# Designing a minibinder against RlmB

The site on RlmB, a 23S rRNA guanosine-2'-O-methyltransferase from Actinomycetota, posed a problem of mixed chemistry. Tryptophan, leucine and methionine lay among acidic and basic side chains, so a binder had to cover a greasy patch while accommodating the charges around it. Every structure and binding effect described here was computed, and none was measured.

Target: MGRSSSGSLNTGARASKEHGLGGRQVEGRQAVRELLIAGTRRTSEIWIATELEGDDGVADIVALARSNRVPVQYVNGKRLDAQARTDAPQGVLAQAAEVPEIEFEALLRRQSGTPFYVAIDGVTDPGNLGAILRSCDGAGVDAVVLPRHRAVHVTPTVAKSAAGAIEHVPMSLVGGLPTALARLKEVDVWIVGLDDAADRDLFDLGDLADQGVCLVLGAEGEGLSRLVRERCDMVVAIPMLGRLSSLNVSAAAALATYEVARARRAEPAAPD

Starting binder: DRRAALRHALKQAYDDLTRRAKRFEERTGREIPVIVRAGLEAAVRVFRKARDGDATDDEVENARERLERLARYIGRLMR

The 79-residue binder met the site with its second and third helices. Below, residues numbered up to 79 are the binder's, and higher numbers are the target's. Each trial was built on the incumbent, the best design up to that point.

## Trial 1: Ile35→Trp/Arg69→Glu

By the model's reckoning, this variant was a far weaker binder than the incumbent, still the starting design. It yielded no reliable pose. Ile35 had packed against the target's Trp190, Leu208, Asp233 and Met234, while Arg69 had lain on Trp190 and paired with Asp233. Tryptophan may have been too bulky, and glutamate may have repelled Asp233.

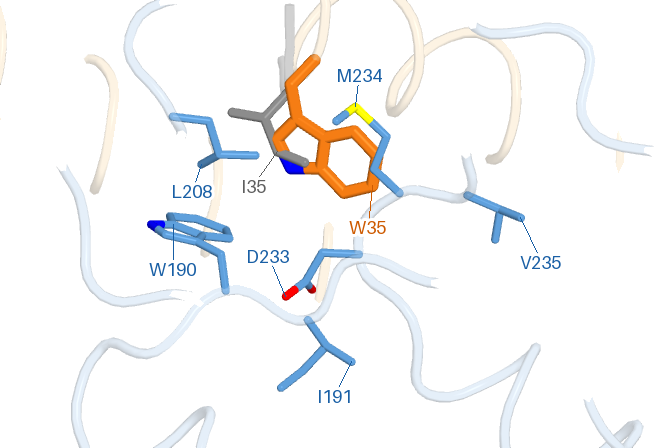
Ile35→Trp laid onto the earlier pose near Trp190, Leu208 and Met234, with the old side chain gray, the new one orange and target residues blue. Throughout, dashed lines are the polar contacts of just the one model drawn; a bond that most other predictions lack is treated as absent in the text.

## Trial 2: Ile35→Lys/Glu59→Thr

With these swaps, predicted binding went down sharply, and no trustworthy pose emerged. Threonine removed an acid near the target's Glu230, which should have been harmless. The likelier problem was lysine's charge in the largely hydrophobic seat of Ile35.

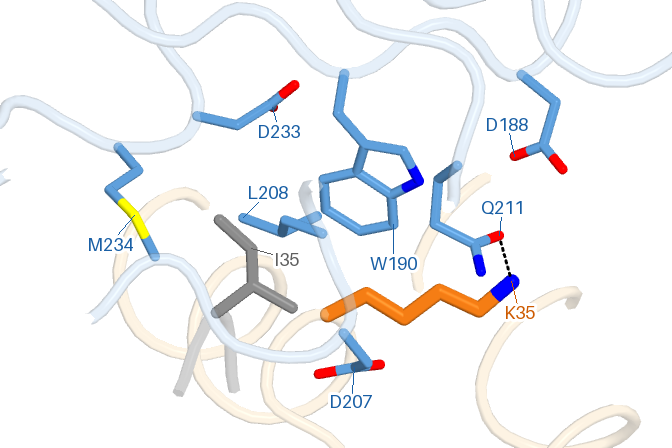
Ile35→Lys with the target's Trp190, Leu208, Asp233 and Met234.

## Trial 3: Ile35→Tyr/Tyr73→Trp

Following this pair of swaps, modelled binding was greatly reduced. The binder could not be placed with confidence. Both original residues had packed on Trp190, and enlarging them together may have overcrowded the patch.

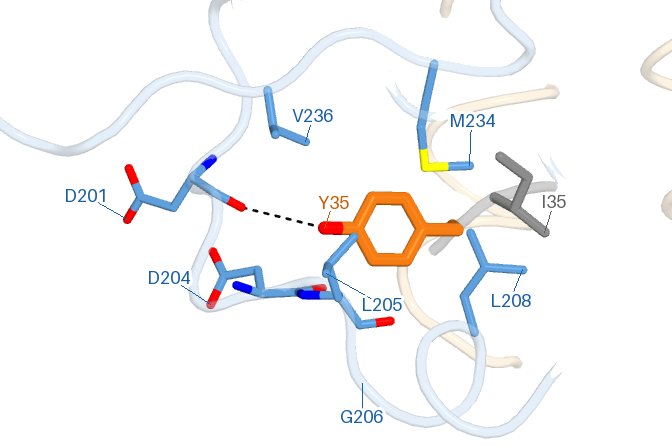
Ile35→Tyr with the target's Leu205, Leu208 and Met234.

## Trial 4: Pro33→Arg/Arg37→Glu/Arg66→Lys

The binder with these swaps was predicted to underperform the incumbent. Arg33 gained salt bridges to the target's Asp207 and Asp210, Lys66 hydrogen-bonded to the backbone of Glu230 and Cys232, and position 37 still only grazed Arg200. However, Val34 left Met234 for Asp204 and Asp207. The new polar contacts may not have repaid that lost packing or the loss of a loop-stiffening proline.

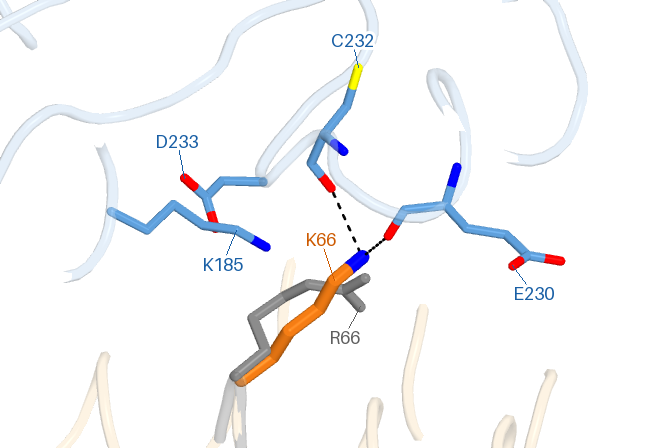
Arg66→Lys with the target's Glu230, Cys232 and Asp233.

## Trial 5: Glu41→Met/Glu59→Tyr

The model rated this variant a weaker binder than the incumbent. Tyr59 packed on the target's Glu230, replacing a like-charge encounter, but Met41 could not keep the salt bridge to Arg200. That loss may have outweighed the relief.

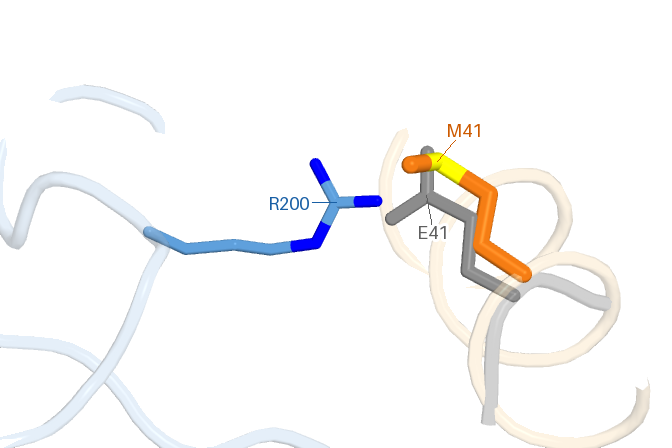
Glu41→Met with the target's Arg200.

## Trial 6: Val34→Glu/Glu41→Gln/Arg69→Tyr

Making these swaps sent predicted binding steeply down, leaving no dependable pose. An acid replaced the valine that had packed on Leu205 and Met234, and the charges pairing with Arg200 and Asp233 were removed. Any of these could have been responsible.

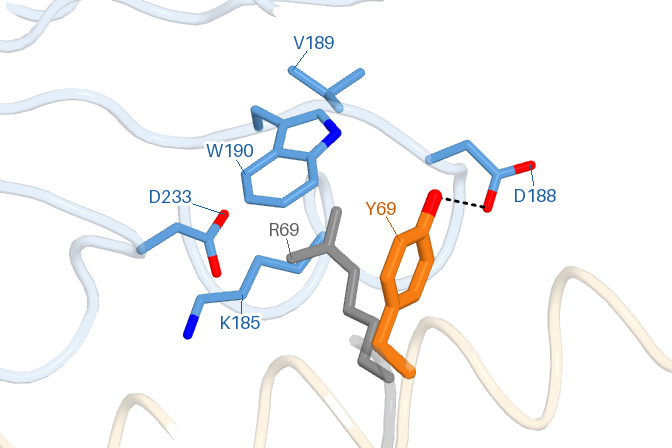
Arg69→Tyr with the target's Lys185, Trp190 and Asp233.

## Trial 7: Val34→Arg/Ala38→Ile/Arg66→Lys

After these swaps, computed binding was much reduced, and the pose was uncertain. Val34 and Ala38 had both rested on Met234, with Ala38 also against Arg200. Arginine may have brought unwelcome charge near Arg200, and isoleucine may not have fitted the alanine's space.

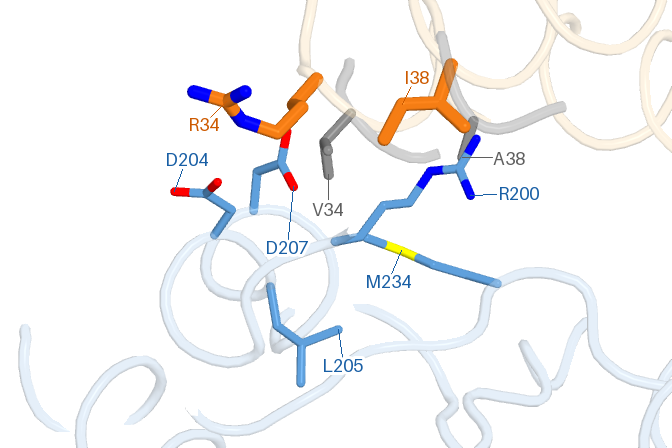
Val34→Arg/Ala38→Ile with the target's Arg200, Leu205 and Met234.

## Trial 8: Ala38→Phe/Arg69→His/Tyr73→Leu

This binder fell far short of the incumbent in predicted binding and found no convincing pose. Position 38 again grew, Trp190 lost an aromatic neighbour, and histidine probably lacked the reach and charge to pair with Asp233. The effects could not be separated.

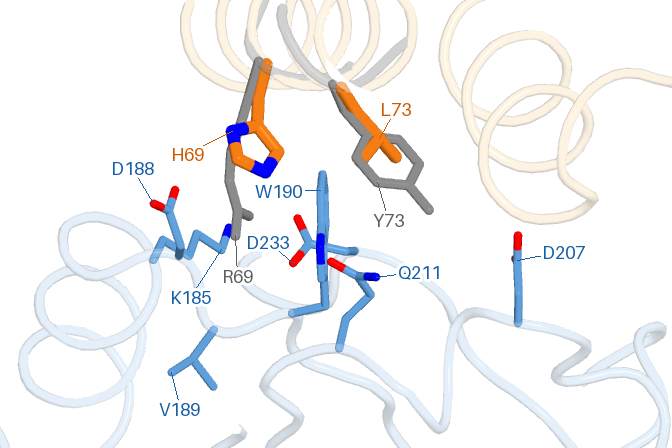
Arg69→His/Tyr73→Leu laid onto the earlier pose near Lys185, Trp190 and Asp233.

## Trial 9: Glu31→Lys/Val34→Thr/Leu70→Gly

By the model's reckoning, this variant was a stronger binder, and it became the incumbent. Thr34 kept valine's branched shape and its Met234 contact, while also packing on Asp204 and hydrogen-bonding to Asp207. Gly70 gave up most of leucine's contact with Trp190, and Lys31 made no lasting contact. Elsewhere, Arg66 formed a salt bridge and a backbone hydrogen bond with Asp233. Trimming position 70 may have let the helices settle differently, though no swap was tested alone.

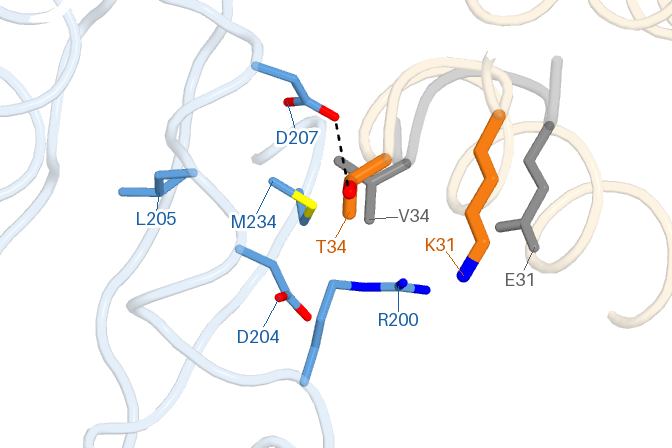
Val34→Thr/Glu31→Lys with the target's Asp204, Asp207 and Met234.

## Trial 10: Phe24→Tyr/Asp58→Phe

With these swaps, predicted binding went up, and both were carried forward. Phe58 packed on the target's Arg231, where aspartate had made no stable contact; aromatic rings often sit well against arginine. Tyr24 stayed off the interface. Asn62 gained a hydrogen bond to Lys185 and Arg76 a salt bridge to Asp188, although Arg66 lost its bridge to Asp233.

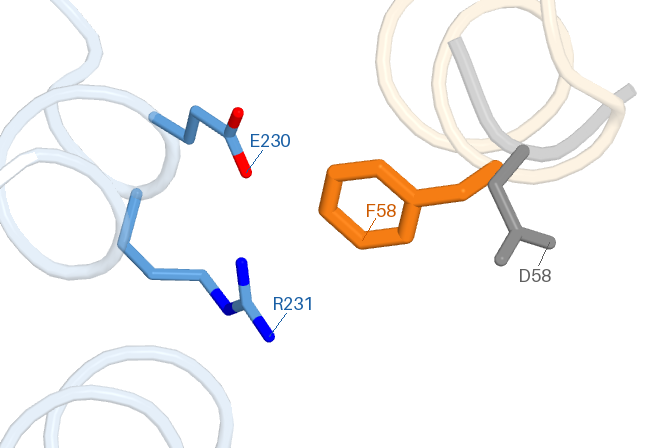
Asp58→Phe with the target's Glu230 and Arg231.

## Trial 11: Asp16→Asn/Arg30→Lys/Arg79→Gln

Following these swaps, modelled binding was essentially unaltered, and the incumbent stayed. None of these positions held a persistent target contact before or after, which probably explained the indifference.

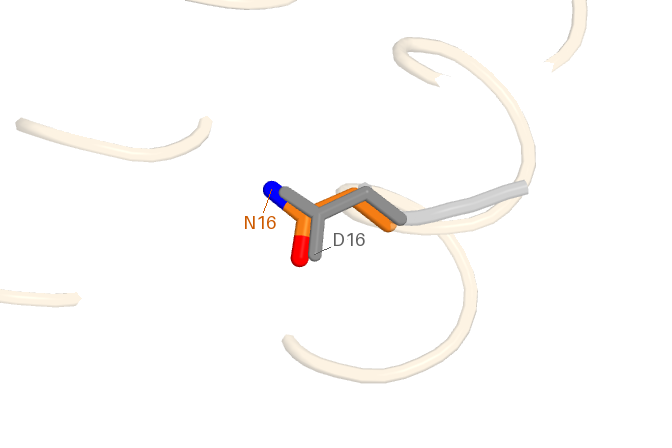
Asp16→Asn, with no target residue close enough to be drawn.

## Trial 12: Ile35→Val/Phe58→Glu/Arg76→Ser

The binder with these swaps was expected to underperform the incumbent. Val35 retained the hydrophobic contacts but no longer reached Asp233. Glu58 lost the packing on Arg231, and Ser76 gave up arginine's salt bridge to Asp188 and hydrogen bond to Gln211. These losses at the rim plausibly cost more than the shortening at position 35.

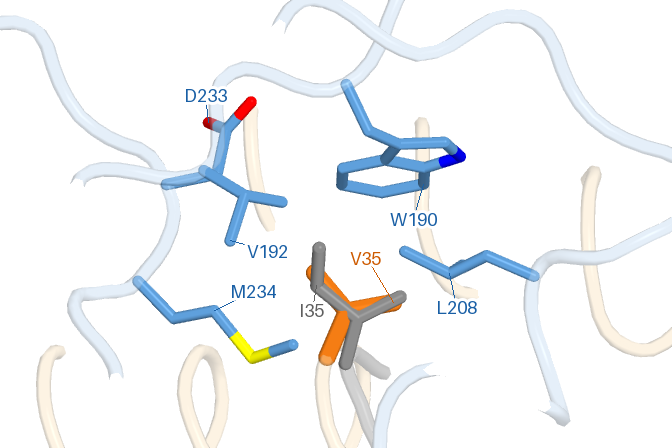
Ile35→Val with the target's Trp190, Leu208 and Met234.

## Trial 13: Thr34→Tyr/Ile35→Val/Tyr73→Phe

The model judged this variant a stronger binder, making it the new incumbent. Tyr34 exchanged hydrogen bonds with Asp207 for packing on Arg200 and Met234. Val35 kept all of isoleucine's partners this time. Phe73, lacking the hydroxyl, lost a hydrogen bond to the Asp207 backbone but packed on Trp190, Asp207, Leu208 and Gln211, and Leu77 also reached Asp207. Broader packing apparently outweighed the lost hydrogen bonds and the departure of Glu41 from Arg200 and Phe58 from Arg231.

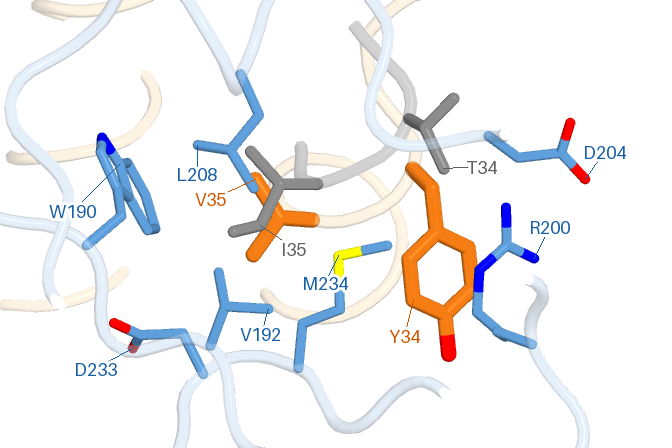
Ile35→Val/Thr34→Tyr with the target's Trp190, Arg200, Leu208 and Met234.

## Trial 14: Arg30→Met/Arg69→Thr/Arg72→Lys

Making these swaps drove predicted binding far down, with no credible pose. In the incumbent, Arg30, Arg69 and Arg72 had paired with Asp207, Asp233 and Asp188, respectively. Only lysine preserved a charge, and threonine was probably too short to cover Trp190.

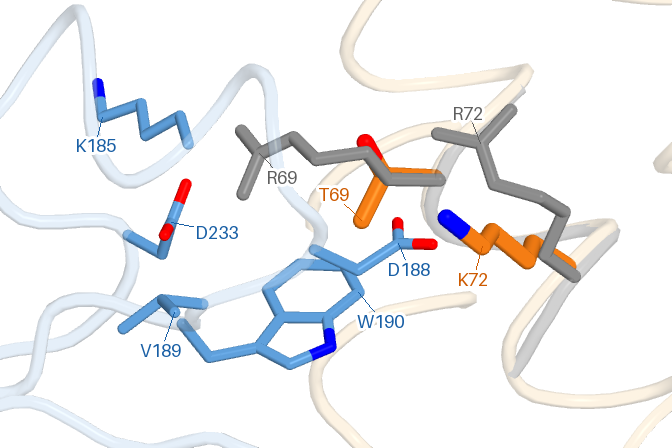
Arg69→Thr/Arg72→Lys laid onto the earlier pose near Asp188, Trp190 and Asp233.

## Trial 15: Tyr34→Thr/Arg72→Lys

After these swaps, computed binding was reduced. Thr34 touched Met234 but lost the ring's packing on Arg200, without regaining its earlier hydrogen bonds. Lys72 kept the salt bridge to Asp188 but not the packing, and Arg76 lost its own bridge there. The Glu41 and Phe58 contacts returned, apparently without compensating.

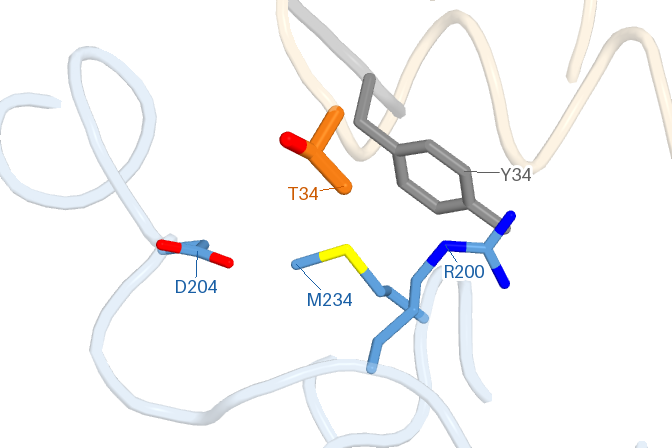
Tyr34→Thr with the target's Arg200, Asp204 and Met234.

## Trial 16: Arg30→Lys/Phe73→Asn

This binder was predicted to trail the incumbent by a wide margin. Its pose shifted. Asn73 touched Trp190 and hydrogen-bonded to Gln211 but left Asp207 and Leu208, and Val35 also lost Leu208. Lys30 dropped the Asp207 salt bridge, which had not existed when the same swap appeared in trial 11. Losing the ring probably loosened the hydrophobic centre, though the lysine may have contributed.

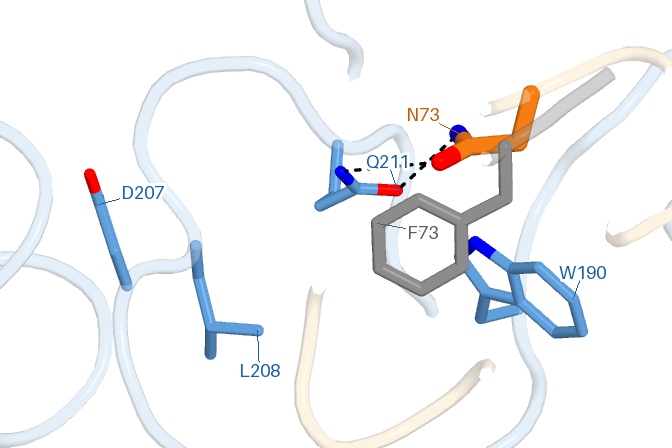
Phe73→Asn with the target's Trp190, Asp207, Leu208 and Gln211.

## The final design

The best design came from trial 13. It had a confidently modelled interface and far better predicted binding than the start, from which it differed by Phe24→Tyr/Glu31→Lys/Val34→Tyr/Ile35→Val/Asp58→Phe/Leu70→Gly/Tyr73→Phe.

Final binder: DRRAALRHALKQAYDDLTRRAKRYEERTGRKIPYVVRAGLEAAVRVFRKARDGDATDFEVENARERLERGARFIGRLMR

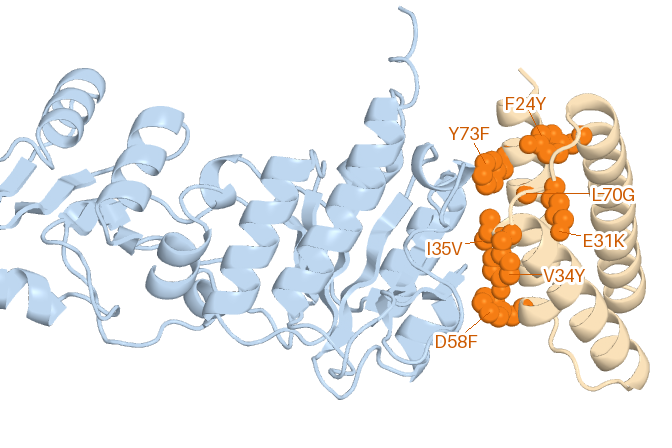
The final complex, with the target pale blue, the binder pale orange and side chains that differ from the start as orange spheres.

## What the target wants

The predictions favored a compact hydrophobic centre over the target's Trp190, Leu208 and Met234. That meant valine or isoleucine at binder position 35, an aromatic ring at 73, and tyrosine at 34 lying against Arg200 and Met234. Phenylalanine occupied position 73 in the best design.

Around that centre, they favored arginines facing the target's acids: Arg69 at Asp233 and across Trp190, Arg72 and Arg76 at Asp188, and Arg30 at Asp207. Arg66 added a hydrogen bond to the Asp233 backbone.

Because swaps always came in groups, the cautions are inferences. The predictions argued against charge at 34, charge or large rings at 35, bulk at 38, a small polar residue at 73, and replacing Arg69, which accompanied a large predicted loss every time.